# Reshaping a nanobody against an arsenical resistance operon repressor

The starting design was a 118-residue nanobody, modelled against a mostly helical surface of the arsenical resistance operon repressor from Bacillales. Nothing was measured in a lab: every structure and every effect on binding described here was computed.

Target sequence: MNGMKPVEIFKALGNDTRLQILEWLKDPEKHFSPQPEEVSDFQQAGVCVTQFHKKLNVTQSTASQHLTILLRAGLVTAKRHGRWTYYKRNEEAFHQLKGMIEHDV

Starting nanobody: EVQLVESGGGLVQPGRSLTLSCAASGFISSILIMGWYRQAPGKQRELVAAIMSSSTYIADSVKGRFTISRDNAKNSIYLQMNSLRPEDTALYYCAAIVLRDGLLRMYWGQGTQVTVSS

Predicted starting complex, target first:
């Protein structure tokens, strides 16, 4: 129910760039520049889409494509604030993935 | 650290079959996904098949011809490749995605060459 489709997960996790994005989003304070006051709390607001293309040194369109793939897989959530979209790691999704390991191992 | 060792590659004629094997060792209890990628000359590496928990994935380009399986006792996955075609020629890599301490990391094998030629 919570938007995790296995085929989308396989596609999303099969790319080193997207794994790197997820690693950064686990501890965004460690990896991203401070944001304006109204969106300064990464836990509440998420990371602005513009920070990803800068950190990856790619176009904003390319960074947005990666984030859309992660969003479709349910691995991140998105929230619009003003004219920009902000992304957070979907912690419930990671809880579910961890449970898959514990039951199969 | 996870180590992956592939085997089973080779030169085969079109229409024949081949089975690739990948054995995992190290911190294997945290492996979330294991799978097979391939890279043909001049092309990007592509996901061919993967297995996670009770779910499997097979790429559309090989669906009906390739299957993936797992032997948990041997910590191994297998790629059964039937009805091989010249376009299946590539270096095949085993990969594992590990989820540990809330982080995802990918590990790769050295690759095993599959060549399909008359």

Numbering runs sequentially along each chain and follows no antibody scheme. The binder gathered Ile33 of CDR1, framework Leu47, and Ala50, Met52 and Tyr57 of CDR2 around target Phe10. Binder Leu32 and Leu99 covered a hydrophobic patch around target Leu97 and Ile101, while other CDR3 residues lay against target Leu13, Gly14, Leu19, Glu23 and Lys26. Each candidate was made from the best design so far, the incumbent, and compared with it.

## I51V, I97R and L99Y

In predicted binding, the I51V, I97R and L99Y candidate was severely impaired. Binder Ile51 had only grazed target Phe10, but Ile97 had rested on target Leu13, and Leu99 on target Phe94, Leu97, Lys98 and Ile101. Charge and bulk may have suited these greasy sites poorly, though no reliable pose emerged to show it.

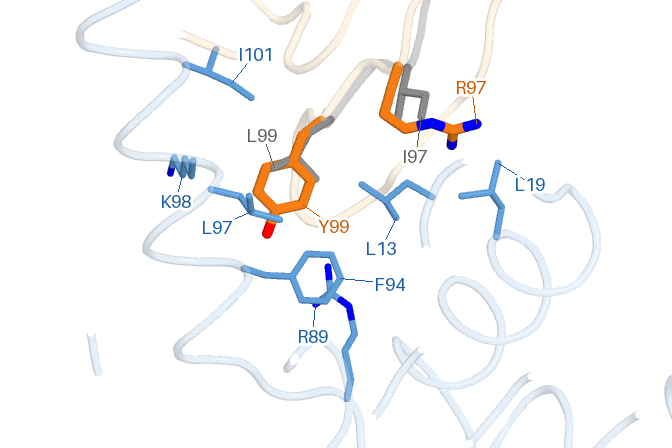
L99Y and I97R near target Leu13, Phe94, Leu97 and Ile101, with old side chains gray, new ones orange and target residues blue. The close-ups each come from a single predicted structure, whose polar contacts are dashed; the text follows the consensus of the predictions, so the two can differ.

## M52D, S53G and S55K

Taking on M52D, S53G and S55K brought a predicted loss of binding. Binder Met52 had lain against target Ile9, Phe10 and Met100, whereas aspartate met only target Pro6. Gly53 gave up a hydrogen bond to target Asp104, and Lys55 hardly reached the target. New contacts elsewhere apparently could not repay these CDR2 losses.

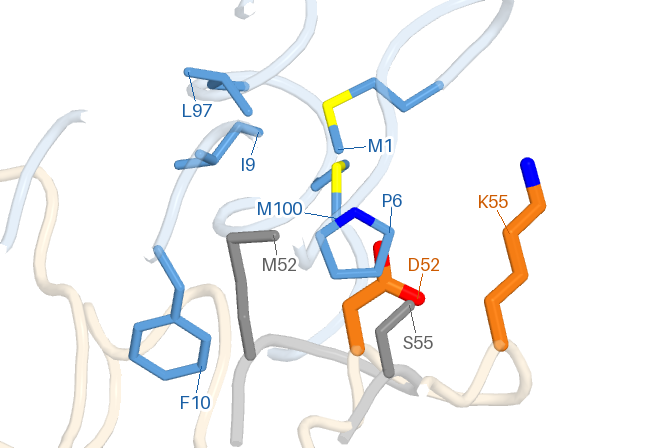
M52D and S55K with target Met1, Pro6, Ile9, Phe10 and Met100.

## I97F and D101W

Once I97F and D101W were made, the binder was expected to grip far more loosely than the incumbent. In CDR3, Ile97 had contacted target Leu13 and Asp101 had skimmed target Lys26. Either large ring might have been hard to accommodate, but the candidate could not be placed with confidence.

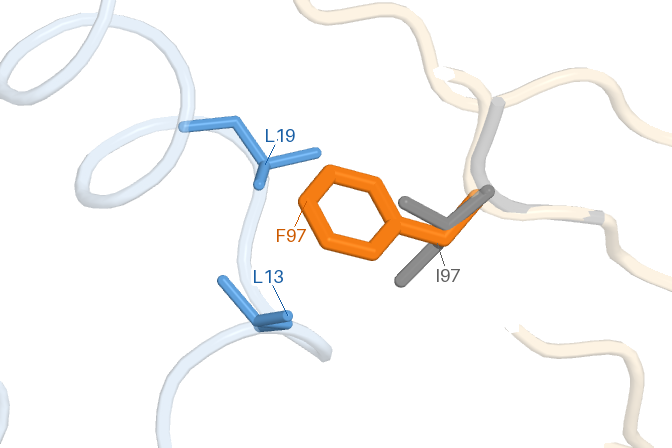
I97F near target Leu13 and Leu19, with the candidate laid onto the earlier pose.

## L32Y

Binding-wise, the L32Y candidate was predicted to be badly impaired. In CDR1, tyrosine kept leucine's contacts with target Leu97 and Ile101 and added target Met100, so the contacts alone did not explain the drop. Perhaps the patch fitted a compact aliphatic side chain better than a long ring with a polar tip.

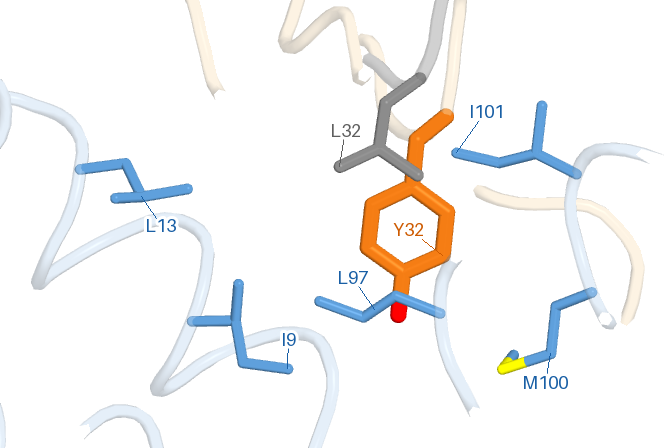
L32Y beside target Leu97, Met100 and Ile101.

## M106R

Adopting M106R resulted in an improvement in computed binding. Late in CDR3, methionine had simply leaned on target Gly14. Arginine formed a salt bridge with target Asp16, hydrogen-bonded to the backbone of target Leu13 and lay against target Leu19. Its charged tip probably exploited polar partners that methionine could not use. Although binder Leu47 slipped off target Phe10, this candidate became the incumbent.

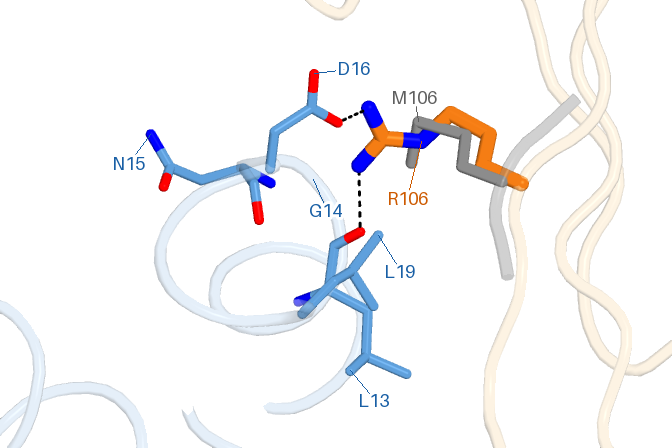
M106R among target Leu13, Gly14, Asp16 and Leu19.

## S53F and S55H

With S53F and S55H in place, the modelled grip was tighter than the incumbent's. In CDR2, Ser53 had by now only brushed the target, while phenylalanine settled against target Met100, Ile101 and Asp104. His55 kept serine's contact with target Pro6 and added Phe10, and binder Met52 reached target Met1. The rings plausibly filled space that the serines had left open, though neither was tested alone. Both were carried forward.

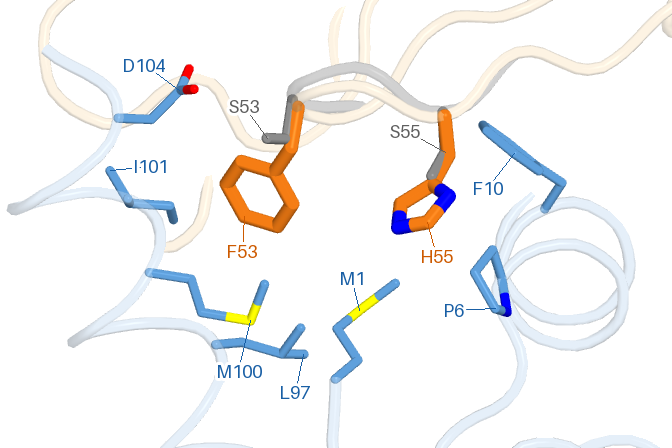
S53F and S55H with target Pro6, Phe10, Met100, Ile101 and Asp104.

## A50F, H55L and R106H

For the A50F, H55L and R106H candidate, predicted binding was greatly impaired. The nanobody adopted a different pose: its residue 50 moved from target Phe10 to Ile101, residue 55 went to target Leu19, and residue 106 abandoned target Asp16 for the backbone of Ile101. Crowding at target Phe10 or loss of the salt bridge could have unseated it.

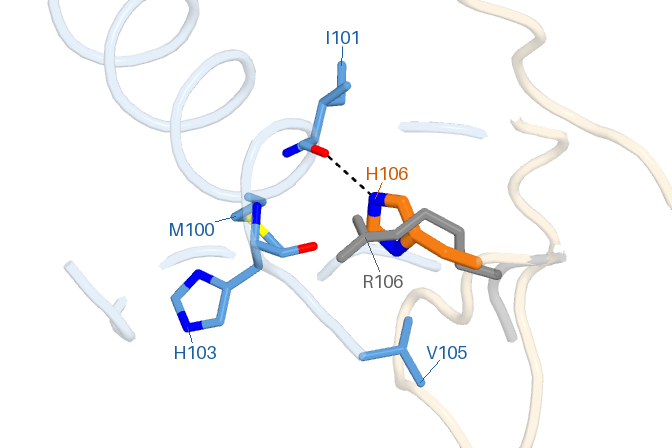
R106H near target Met100, Ile101, His103 and Val105, with the old binder laid onto the new pose.

## L99I

Giving the binder L99I led to a large loss of predicted binding. This CDR3 leucine had spanned target Phe94, Leu97, Lys98 and Ile101, but isoleucine retained only Phe94. The two are similar in size and hydrophobicity, so shape was the likely cause: isoleucine branches closer to the backbone and presents a narrower tip.

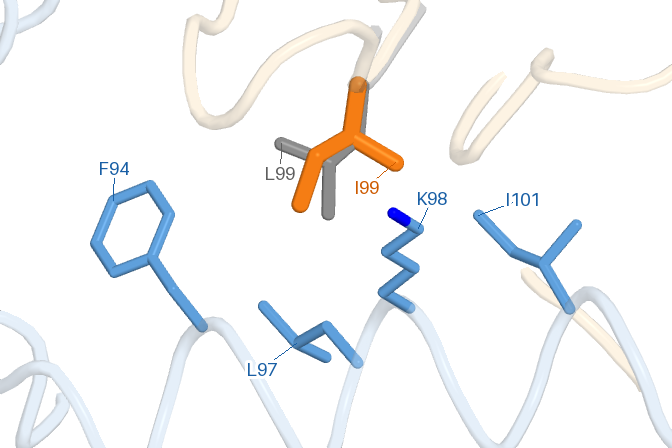
L99I facing target Phe94, Leu97, Lys98 and Ile101.

## R105K and R106M

After R105K and R106M, the binder was expected to hold on more loosely than the incumbent. Neither side chain at binder position 105 made a lasting contact. Met106 touched target Gly14 and Leu19 but lacked the salt bridge to target Asp16 and the backbone hydrogen bond. Since M106R alone had helped, its reversal was the likelier cause.

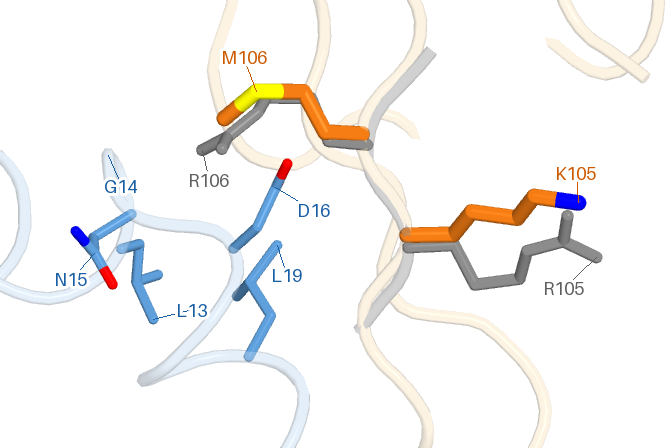
R106M and R105K with target Leu13, Gly14, Asp16 and Leu19.

## T56I and Y57F

In computed binding, the T56I and Y57F candidate was essentially unchanged. Binder residue 56 still only grazed target Phe10, and Phe57 rested on that ring as tyrosine had, suggesting that the tyrosine hydroxyl contributed little. The incumbent stayed.

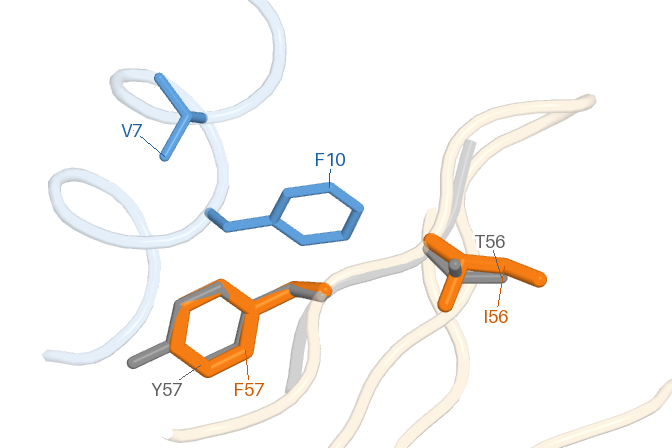
Y57F and T56I beside target Val7 and Phe10.

## T56S

Taking on T56S produced no real change in predicted binding. Serine, like threonine, made only glancing contact with target Phe10, as befitted a position at the margin of the interface. The substitution was not kept.

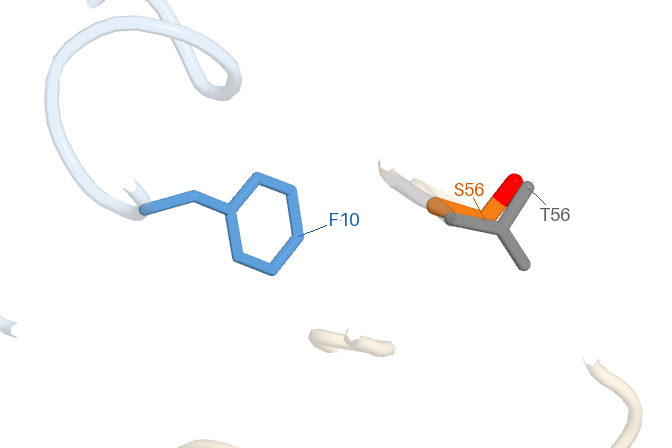
T56S near target Phe10.

## S29R, A50E and L103D

Once S29R, A50E and L103D were made, the modelled grip was about as tight as the incumbent's. Binder residue 29 remained at the fringe of target Ile101, and Glu50 still met target Phe10. Asp103 traded leucine's packing against target Glu23 and Lys26 for a salt bridge to that lysine. Binder Asp101 also gained a backbone hydrogen bond to the lysine, and binder Asn72 reached target Val105. These gains may have offset the cost of a charge beside an aromatic ring. None of the substitutions was retained.

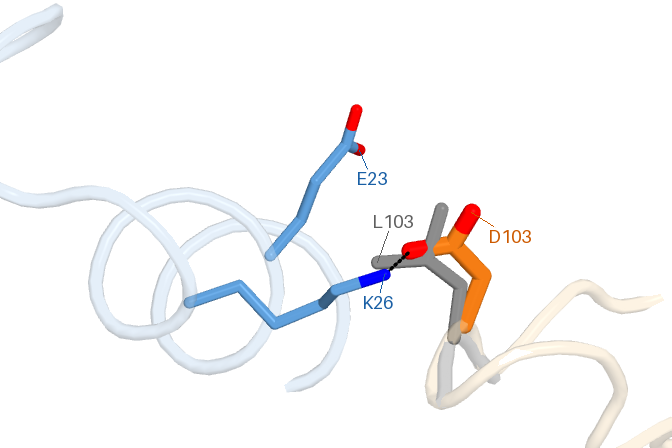
L103D with target Glu23 and Lys26.

## S30G, I97V and L103I

Binding-wise, the S30G, I97V and L103I candidate was predicted to be improved. Binder Gly30 skimmed target Ile101 as serine had, Val97 eased away from target Leu13, and Ile103 stayed on target Glu23 and Lys26. Binder Arg105 gained a salt bridge to target Glu23, while binder Leu104 and Arg106 left target Leu19 and Arg106 lost its hydrogen bond to target Leu13. CDR3 may have settled more favorably, but these mixed changes singled out no cause. All three substitutions entered the incumbent.

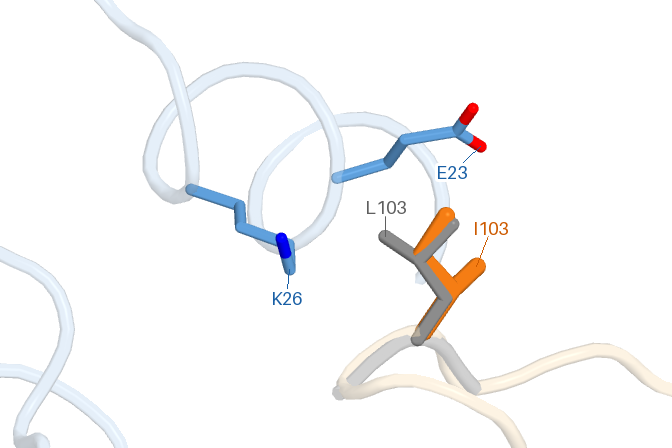
L103I with target Glu23 and Lys26.

## M52I and H55Y

Introducing M52I and H55Y caused a steep loss of computed binding. Binder Met52 had stretched across target Met1, Pro6, Ile9 and Phe10, whereas isoleucine reached only Ile9 and Phe10. Tyr55 held target Pro6 but lost Phe10. Although binder Phe53 picked up target Leu97, CDR2 seemed to fit the target's N-terminal region less well.

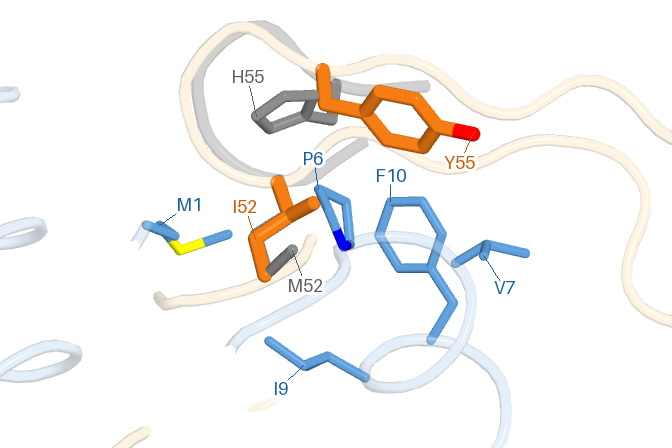
M52I and H55Y along target Met1, Pro6, Ile9 and Phe10.

## G102L and R106F

With G102L and R106F made, the binder was predicted to grip much more loosely than the incumbent. Leu102 preserved the backbone hydrogen bond to target Arg89 and added packing against target Phe94, His95 and Lys98. Phe106 met target Phe10, Leu13 and Gly14 but gave up arginine's salt bridge and hydrogen bond, while binder Met52 and His55 came off target Phe10. The added hydrophobic contact apparently could not replace what it displaced.

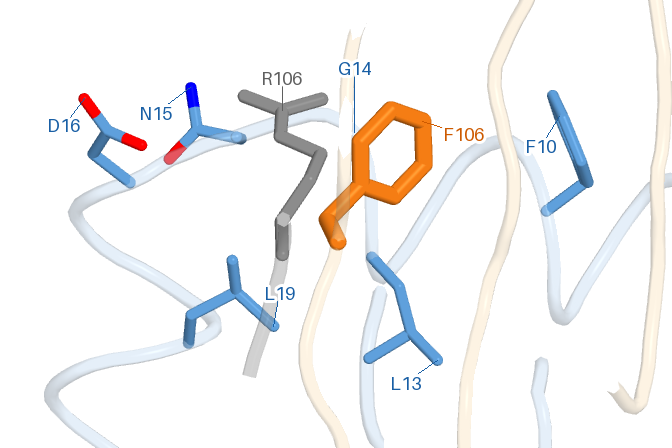
R106F among target Phe10, Leu13, Gly14 and Asp16.

## L32Q, F53K and R105M

In modelled binding, the L32Q, F53K and R105M candidate was heavily impaired. Gln32 set a polar amide against target Leu97 and Ile101. Lys53 only brushed the surface that phenylalanine had covered, and Met105 lost the salt bridge to target Glu23. Binder Arg70 also parted from target Asp104. Any of these could have contributed.

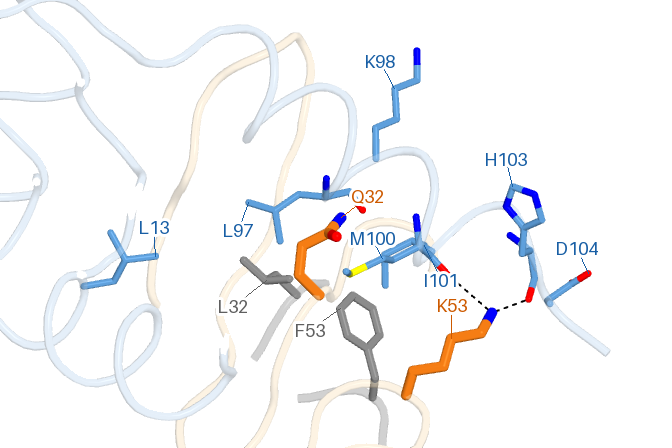
F53K and L32Q near target Leu97, Met100, Ile101 and Asp104.

## L32D, V97Y and L104D

Adopting L32D, V97Y and L104D meant a large predicted loss of binding. Binder Leu32 had covered target Leu97 and Ile101, Leu104 had covered target Leu13 and Phe94, and Val97 had sat just off target Leu13. No dependable pose remained, possibly because carboxylates are costly to bury against such residues, or because tyrosine lacked room.

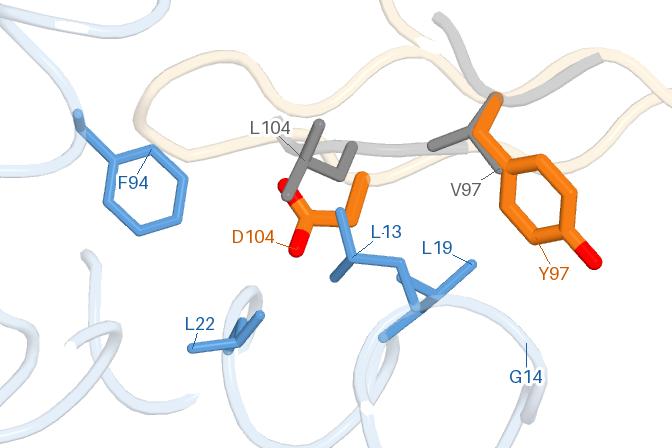
L104D and V97Y near target Leu13, Leu19 and Phe94, with the candidate laid onto the earlier pose.

## F53S, H55F and R106M

After F53S, H55F and R106M, the expected grip was looser than the incumbent's. Binder Ser53 retained only target Met100, Phe55 only target Pro6, and Met106 only its packing against target Gly14. The decline was consistent with undoing earlier gains, though the blame could not be divided among the substitutions.

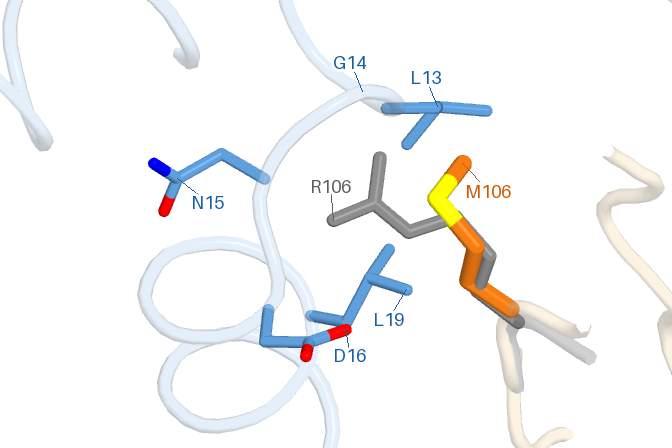
R106M beside target Leu13, Gly14, Asp16 and Leu19.

## The final design

The best design was the incumbent formed by adding S30G, I97V and L103I to the earlier M106R, S53F and S55H. It was predicted to bind far better than the starting nanobody, through a confidently modelled interface.

Final nanobody: EVQLVESGGGLVQPGRSLTLSCAASGFISGILIMGWYRQAPGKQRELVAAIMFSHTYIADSVKGRFTISRDNAKNSIYLQMNSLRPEDTALYYCAAVVLRDGILRRYWGQGTQVTVSS

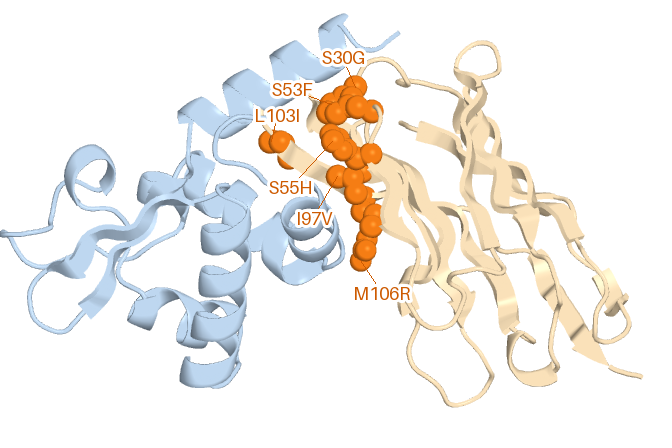
The whole final complex, with the target pale blue, the binder pale orange and side chains that differ from the start as orange spheres.

## What this target wants from a binder

The predictions favored a closely fitted hydrophobic center. Binder Leu32 and Leu99 covered the target helix running through Phe94, Leu97 and Ile101, and both L32Y and the seemingly mild L99I were very costly alone. Binder Leu104 bridged target Leu13 and Phe94. Around target Pro6 and Phe10, the preferred arrangement combined a flexible Met52 with His55, supported by Ile33 and a ring at binder position 57, while binder Phe53 covered target Met100 and Ile101. The evidence for these CDR2 choices came from grouped substitutions.

At the rim, the predictions favored complementary charge. The clearest case was binder Arg106 opposite target Asp16, and every candidate that replaced it fared worse. The final model also paired binder Arg105 with target Glu23 and framework Arg70 with target Asp104. Binder positions 56 and 103 accepted varied side chains.

The models argued against reshaping the central leucines or exchanging hydrophobic contacts at binder positions 32, 52, 53 and 104 for polar or charged ones. Bulk at binder position 97 also looked risky: arginine, phenylalanine and tyrosine each appeared, alongside other substitutions, in candidates with no reliable pose. Extra contacts did not ensure stronger predicted binding, which seemed to depend more on matching shape in the center and charge at the edge.